Shaping a nanobody against a glycosyl hydrolase 115 C-terminal domain-containing protein

A binder that covers acidic side chains and exposed backbone must make up for the water it displaces, while also fitting around any nonpolar groups between them. That was the problem at this site on a bacterial glycosyl hydrolase 115 C-terminal domain-containing protein, where loops rich in carboxylates lay beside strands bearing tyrosine, methionine and arginine. All structures and binding effects described here, however plausible, were computed and not measured.

The target sequence was: MARSDFNYIPVNHEFTVNSPVFETDFRVELASGQSLAEDPGYLLITVRSVDTASHRIQINGQDLSGFDIPEAPGDSNAWLTYMDRIQPNVLRGGTNNLQITRVGNDNFLVKDMVIHWREAP

The starting nanobody, of 124 residues, was: EVQLVESGGGLVRAGGSLRLSCAASLRISSEDVVGMGWFRQDPGKEREFVAAIYSKGGTTSYPDSVKGRFTISKDNARNAVYLQMNNLKPEDTAVYYCAVKSIDEEILLLEVYWGQGTQVTVSS

Co-folded model of the target and the binder:
């Protein structure tokens, strides 16, 4: 029996030189006796006004890829939700830490994140 | 099916240079490519970010540990990403992996593709 679950990460943060980091803990609650799947899941993240792809997302101190927040298409100033695949061995059962760091001279906004994960069969 | 194939690794003395190459099967000039980079890893450890080049503007990024010694570049015509490594130190010994991040614009899914890795060994 394989399960999937999710947790909501409330955020409404403008990344500027004066507020360059957002950091929070979140829970990955696993069913009794279960472990995470090898391909555990996704981060859903809603962003706006991203001019460069240089900003970093780390979970438990590990970069997802170092280019996790794409540049806005064209001249769009819309909110866009991306689904970013989480690599193996990044998530842990229980308490996890998420950090987003502004890199370069690009102000951008993040709201609402969801961590989705799957349990091993 | 996306494939990345690294080459150019090997054994070199401290202070030496190597140039890694990454041949990509996807078009690296595509609007769907967010960025390209290099990571490195010792067995049993987490991958460490080494260098990135972003699709727009050719902006690059490096951690302090390699800044000034390593240079990432790309060649759209040859569909390849390079890492020039100068003044190599024993601590640079690792398997080096090429990475490319793309977006599937139909569902806004971000995917990262990794190569198989190439060993770099720096002897004193």
């Amino acid at each position: 029996m394989a399960r999937s679950d999710f947790n909501y990460i409330p955020v409404n943060h403008e990344f500027t030189v004066n507020s360059p980091v957002f950091e929070t803990d979140f829970r990955v609650e696993l069913a009794s006796g279960q472990s995470l799947a090898e391909d555990p899941g996704y981060l859903l993240i809603t962003v706006r006004s991203v001019d460069t792809a240089s900003h970093r997302i780390q979970i438990n101190g590990q970069d997802l890829s170092g280019f996790d927040i794409p540049e806005a298409p064209g001249d769009s100033n819309a909110w866009l939700t991306y689904m970013d695949r989480i690599q193996p061995n990044v998530l842990r059962g229980g308490t996890n830490n998420l950090q987003i760091t502004r890199v370069g001279n690009d102000n951008f906004l993040v709201k609402d994140m969801v961590i989705h994960w799957r349990e091993a069969p | 099916e996306v494939q990345l194939v690294e080459s150019g690794g090997g054994l070199v003395r401290a202070g030496g240079s190597l140039r890694l190459s990454c041949a990509a099967s996807l078009r690296i000039s595509s609007e769907d490519v967010v960025g390209m980079g290099w990571f490195r890893q010792d067995p049993g450890k987490e991958r460490e970010f080494v260098a990135a080049i972003y699709s727009k503007g050719g902006t690059t990024s490096y951690p302090d540990s390699v800044k000034g010694r390593f240079t990432i570049s790309k060649d759209n015509a040859r569909n390849a990403v390079y890492l020039q490594m100068n003044n190599l130190k024993p601590e640079d010994t690792a398997v080096y992996y090429c990475a490319v991040k793309s977006i599937d614009e139909e569902i806004l899914l971000l995917e990262v593709y990794w190569g198989q890795g190439t060993q770099v060994t720096v002897s004193s």

Residues were numbered sequentially along each chain, not by an antibody scheme. At the start, the binder's CDR3 loop lay along a target strand, with L108 and L110 making backbone hydrogen bonds to target M83. Binder K101 and E111 added salt bridges, while CDR1 and CDR2 rested against target loops. Each mutant was built from the running best, initially this design, and compared with it.

The binder bearing A99→Y, K101→Y and L110→T was predicted to engage the target far less tightly than the running best did. Binder K101 had formed salt bridges with target D68 and D84 and a hydrogen bond to S65. Binder L110 had rested on target P70 and D84, and binder A99 had only grazed target F67. The mutant could not be placed reliably, so its new contacts were unknown. Losing a positive charge between two carboxylates was a plausible cost, though the three replacements could not be judged separately.

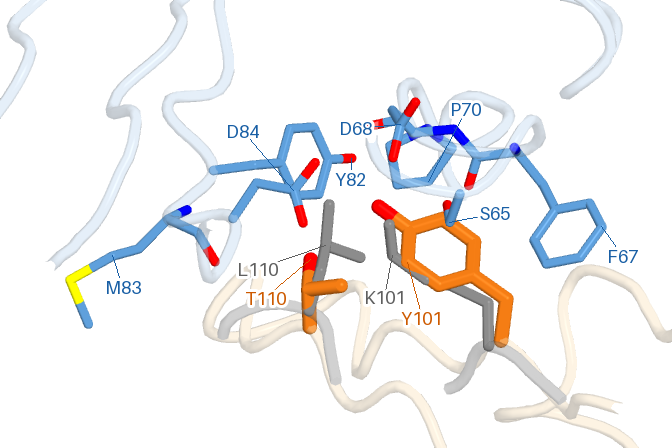
K101→Y and L110→T, overlaid on the earlier pose near target F67, D68, P70 and D84, with old side chains gray, new ones orange and target residues blue. In every panel, a dashed line is a polar contact in that particular model; the description keeps to bonds found in a majority of the models.

For Y54→R, I103→T and L110→N together, the predicted effect on binding was favorable. In CDR2, Y54 had lain against target A53, S54 and F67. The arginine instead rested on target E71 and hydrogen-bonded to the target backbone at V50, D51, A72 and G74. Its guanidinium group carries several donors, a good match for a loop offering carbonyl oxygens. In CDR3, N110 kept the backbone pairing with target M83 and gained contact with Y82 and a hydrogen bond to D84, whereas binder T103 only brushed the target Y82 ring that isoleucine had leaned on.

The whole binder also shifted. Its V34 gained a backbone hydrogen bond with target E71, its F39 moved from target S65 to G66 and F67, and its E46 and F49 left target Q62 and R56, respectively. No single replacement could take the credit, and all three were carried forward in the new running best.

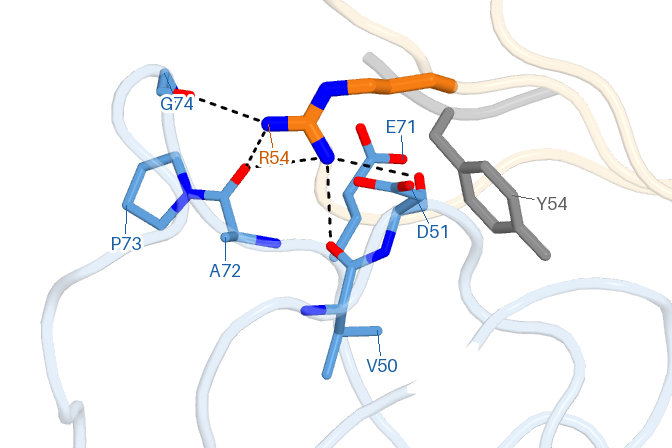
Y54→R among target V50, D51 and E71 to G74, with the old binder overlaid on the new pose.

Here is what G37→E, S55→D and L109→K did to this binder: they sharply lowered its predicted affinity. Binder S55 had hydrogen-bonded to target E71, so aspartate risked setting one negative charge against another. Binder L109 had nestled against target Y42, M83 and R85, where lysine would bring a positive charge near an arginine. Binder G37 had lightly touched target F67. With no dependable pose for the mutant, charge repulsion remained an inference.

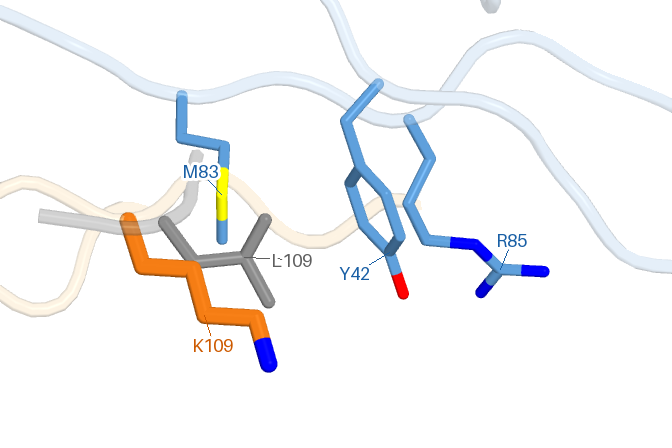
L109→K beside target Y42, M83 and R85.

Swapped into the running best, G35→A, R54→P and I107→T severely impaired modelled binding. The backbone of binder G35 had hydrogen-bonded to target E71, and binder I107 had scarcely reached target M83. Proline has none of arginine's donors and restricts the backbone, so it probably dismantled the bonds made by binder R54, although no trustworthy complex emerged to show this.

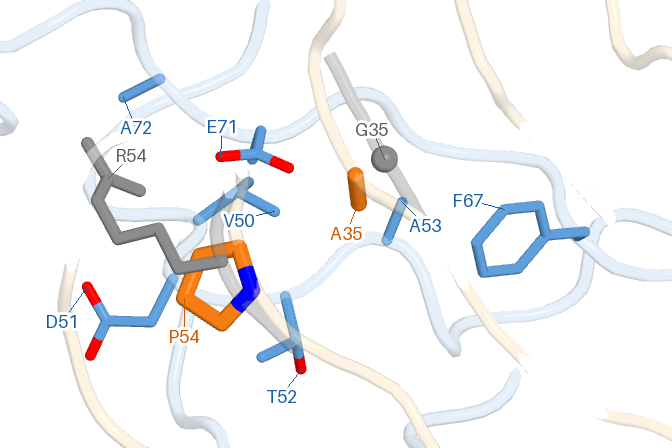
R54→P and G35→A, overlaid on the earlier pose near target V50, D51, E71 and A72.

Against the target, the mutant with G35→V, R54→Q and E111→Y was predicted to perform far worse than the running best. Its placement was uncertain. Glutamine can donate hydrogen bonds, but it is neutral and shorter than arginine, and may not have spanned the target loops. Tyrosine could not keep the salt bridge from binder E111 to target R85, and valine added bulk where CDR1 approached target E71.

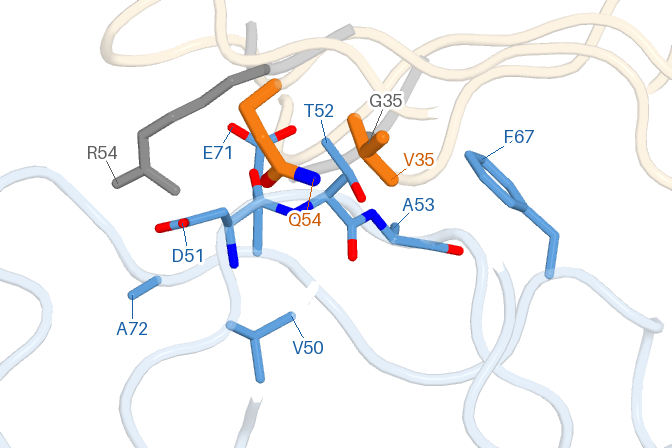
R54→Q and G35→V, overlaid on the earlier pose near target V50, D51, E71 and A72.

Edited by R54→L, S61→V and V112→Y, the binder was expected to bind much less strongly. Binder S61 had touched target T52 and hydrogen-bonded to the backbone of N105, while binder V112 had sat against target S65. No clear binding mode was found. Leucine and valine have no side-chain donors, so CDR2 probably lost polar attachments at two places at once.

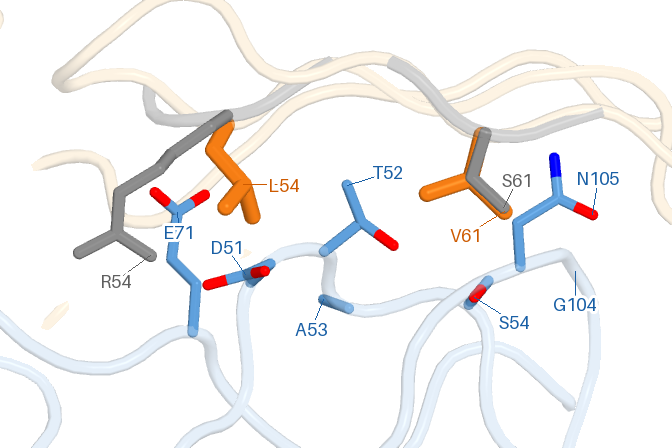
R54→L and S61→V, overlaid on the earlier pose near target D51, T52, E71 and N105.

The binder bearing G37→F, A52→Y and N110→M was computed to hold the target far less tightly than the running best did. Binder G37 and A52 had been close to target F67 and T52, respectively, and aromatic rings may not have fitted in their place. Methionine also lacked the amide that suited binder N110 to target D84. The mutant had no reliable pose to confirm either explanation.

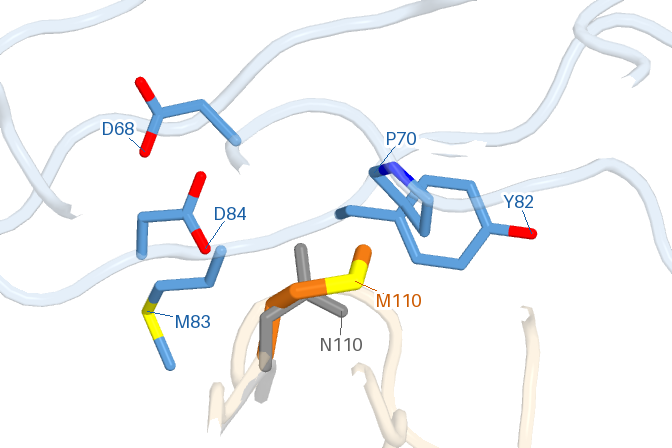
N110→M, overlaid on the earlier pose near target P70, Y82, M83 and D84.

The predicted effect of R54→N, S55→T and T60→Y was strongly unfavorable. Binder N54 only grazed target D51, T52 and E71, with arginine's hydrogen bonds gone. Binder T55 preserved serine's bonds to target E71, and binder Y60 touched target T52 as faintly as threonine had. Elsewhere, binder N110 and W114 lost contact with target P70 and F67, respectively. Because the contacts at positions 55 and 60 survived, the shorter side chain at 54 was the likeliest cause.

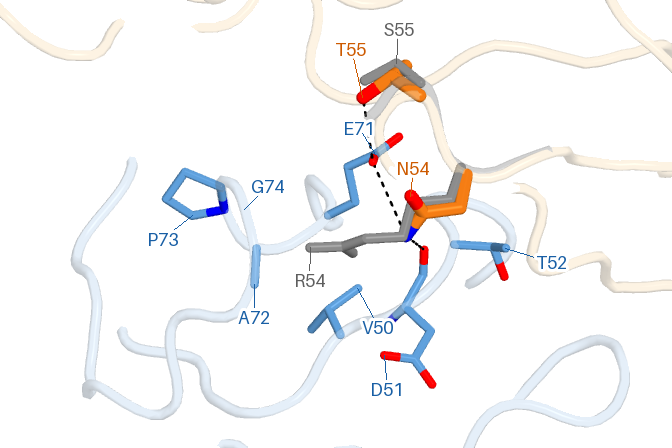
R54→N and S55→T beside target V50 to T52 and E71 to G74.

What I53→Y and L109→A did was to lower computed affinity greatly. Binder I53 had made only glancing contact with target T52 and E71. Alanine at 109 removed most of the side chain that had covered target Y42, M83 and R85. Lost nonpolar packing was a reasonable guess, but so was crowding of CDR2 by tyrosine, and the complex was too uncertain to distinguish them.

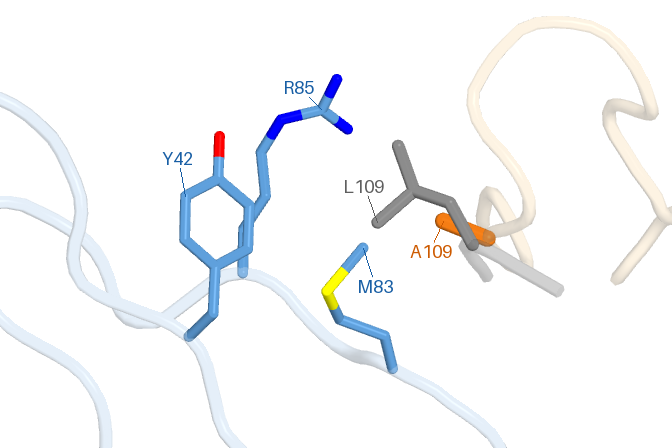
L109→A, overlaid on the earlier pose near target Y42, M83 and R85.

Introduced into the running best, L109→P and N110→K badly weakened predicted binding. Both fell in the CDR3 stretch that paired with the backbone of target M83. Proline tends to distort such pairing, and lysine, despite the nearby target D84 carboxylate, may have been too long to stand in for asparagine. No convincing bound arrangement was obtained.

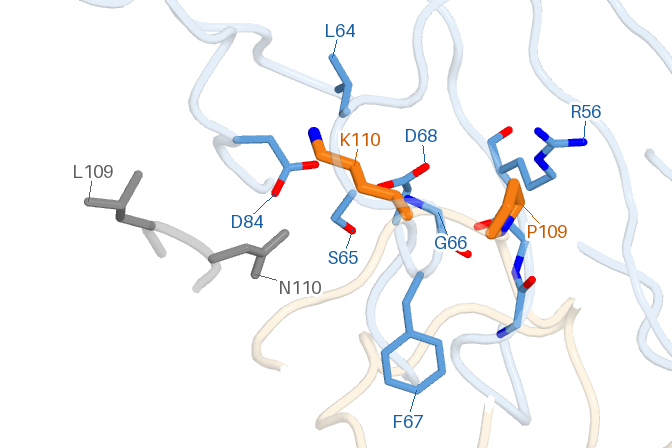
N110→K and L109→P, overlaid on the earlier pose, with target S54 to R56, L64 to D68 and D84.

The mutant with A52→F and I53→L fared far worse than the running best in predicted binding. Binder A52 had sat directly against target T52, while binder I53 had hardly met the target. This mutant also lacked a credible pose. As with the earlier tyrosine at 52, a ring may have crowded the space beside target T52, though neither replacement was tested alone.

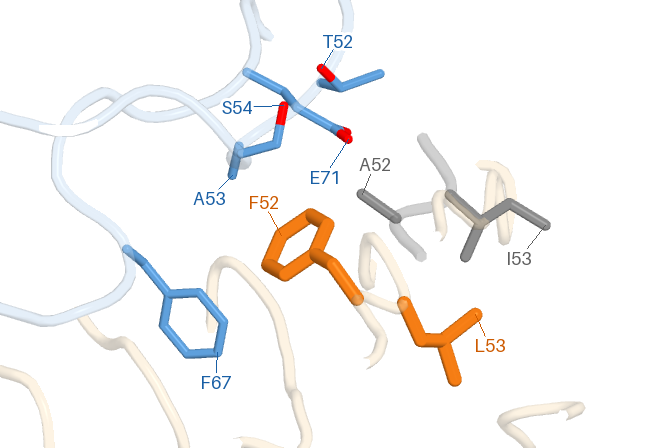
A52→F and I53→L near target T52, A53, S54, F67 and E71.

With R54→I, K56→Y and T60→S, the binder was expected to bind much more weakly. Binder K56 and T60 had only skimmed target E71 and T52, so they had little contact to lose. The mutant's position could not be established, but isoleucine's inability to make arginine's hydrogen bonds offered the simplest explanation.

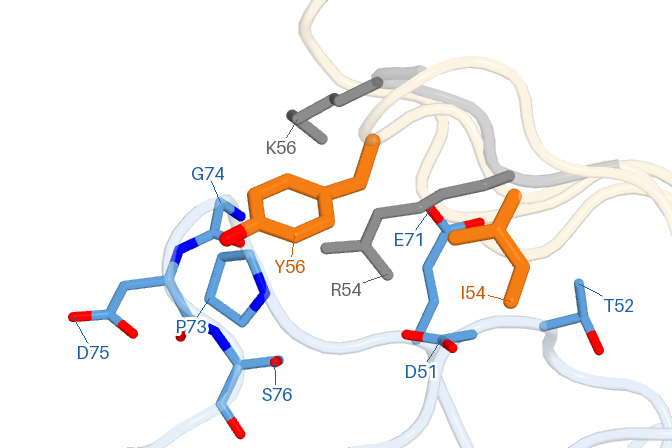
R54→I and K56→Y, overlaid on the earlier pose near target D51, T52, E71 and P73 to S76.

The binder bearing M36→A, S55→W and E111→Y was predicted to engage the target much less tightly than the running best did. These replacements removed the small serine that bonded to target E71 and the charge that paired with target R85. Binder M36 had barely reached target F67 and E71, though trimming it could have disturbed the nanobody's own packing. No dependable new contacts could be assigned.

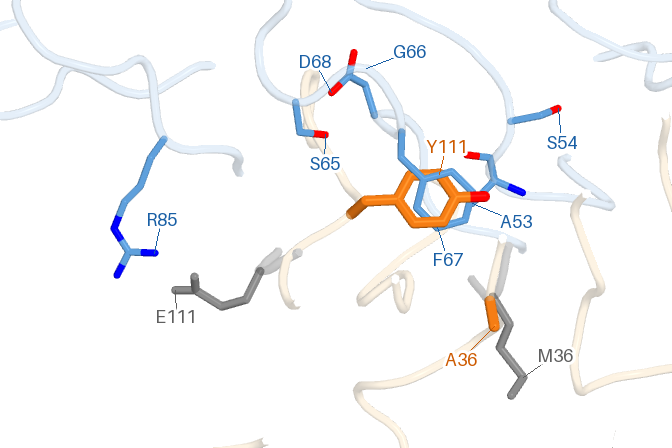
E111→Y and M36→A, overlaid on the earlier pose, with target A53, S54, S65 to D68 and R85.

For I53→E with T59→K, the computed effect on binding was favorable. Binder T59 had rested against target D51, and lysine kept that contact while adding a salt bridge. Binder E53 brushed target T52 and E71 just as isoleucine had. The new charge pair was the more evident explanation, although a contribution from glutamate could not be excluded. Both replacements were carried forward in the running best.

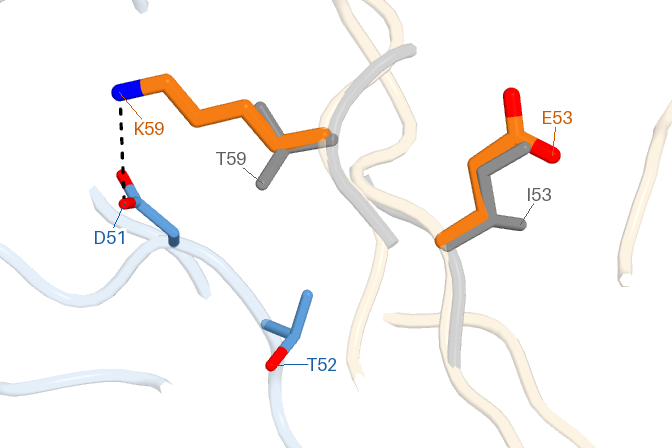
T59→K and I53→E beside target D51 and T52.

Here is what R54→T and S55→L did to that binder: they cut its predicted affinity steeply. Threonine was probably too short to link the target loops as arginine had, and leucine had no hydroxyl to offer target E71. The mutant could not be positioned with confidence, so these losses were inferred from the old contacts.

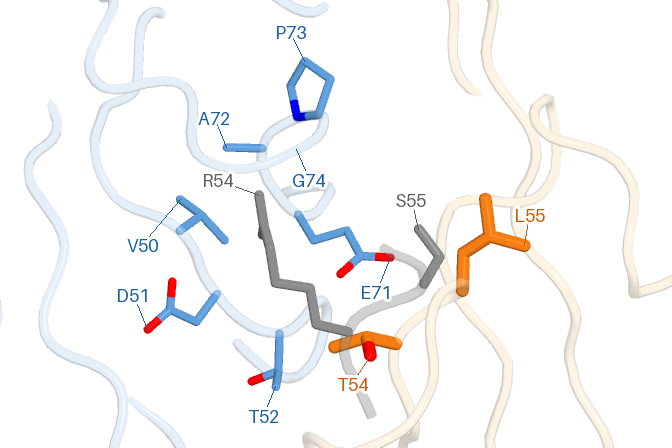
R54→T and S55→L near target V50 to T52 and E71 to G74.

Swapped into the running best, T60→V, I107→V and L109→F impaired modelled binding. Binder F109 still lay on target Y42 and M83 but lost leucine's contacts with D84 and R85, and neighboring binder N110 came away from target P70. Binder V107 gave up a faint contact with target M83, while binder V60 remained at the fringe of target T52 and N105. The flat ring seemed to fit this patch less well than leucine, though its effect was not isolated.

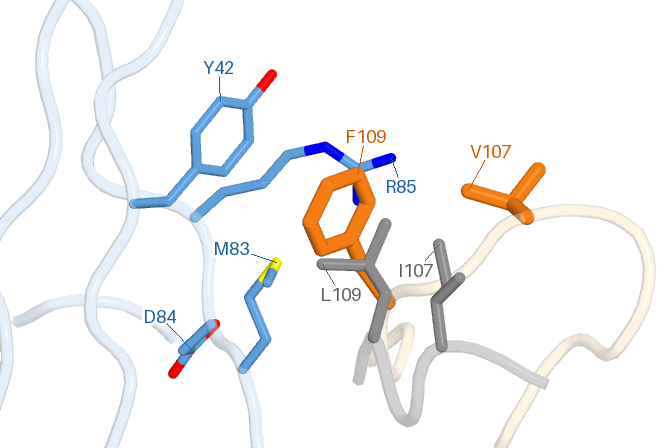
L109→F and I107→V beside target Y42, M83, D84 and R85.

Against the target, the mutant with G37→S and T103→V was predicted to perform far worse than the running best. Binder G37 and T103 had only grazed target F67 and Y82, and no reliable pose emerged, so the contacts did not explain so large a loss. Every mutant that replaced G37 fared very poorly, hinting at little room for a side chain there.

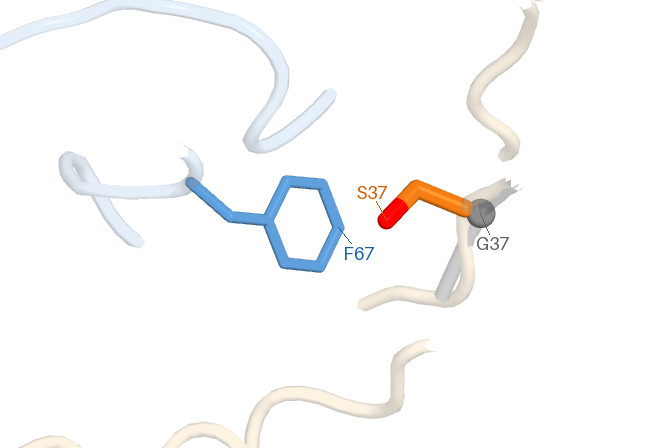
G37→S, overlaid on the earlier pose near target F67.

The best design overall therefore carried I53→E, Y54→R, T59→K, I103→T and L110→N. It was predicted to bind better than the starting nanobody, with moderate confidence in the modelled interface.

Its sequence was: EVQLVESGGGLVRAGGSLRLSCAASLRISSEDVVGMGWFRQDPGKEREFVAAERSKGGKTSYPDSVKGRFTISKDNARNAVYLQMNNLKPEDTAVYYCAVKSTDEEILLNEVYWGQGTQVTVSS

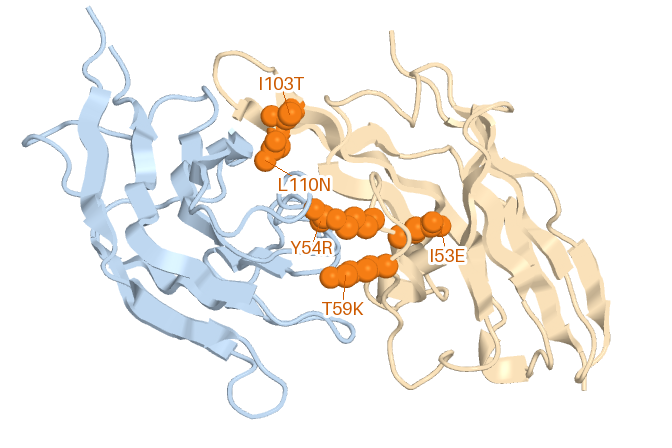
The whole final complex, with the target pale blue, the binder pale orange and side chains that differ from the start as orange spheres.

Taken together, the predictions favored a binder with a polar CDR2 facing the target's acidic loops. That meant arginine at 54 reaching the backbone of two target loops, a small hydroxyl side chain at 55 for target E71, lysine at 59 for target D51 and serine at 61 for target N105. In CDR3, they favored backbone pairing of binder 108 and 110 with target M83, leucine at 109 over target Y42 and M83, lysine at 101 and asparagine at 110 for target D84, and glutamate at 111 for target R85. Binder F39, A99, V112 and W114 gathered around target F67.

The predictions disfavored mutants that gave up binder R54, enlarged G35, G37 or A52, changed the size or character of L109, or removed the charges at 101 and 111. Because replacements always came in groups, each of these preferences remained an inference. The favored pattern was long hydrogen-bond donors and complementary charges toward the loops, close nonpolar packing along the strand, and small residues left small at binder positions 35, 37 and 52.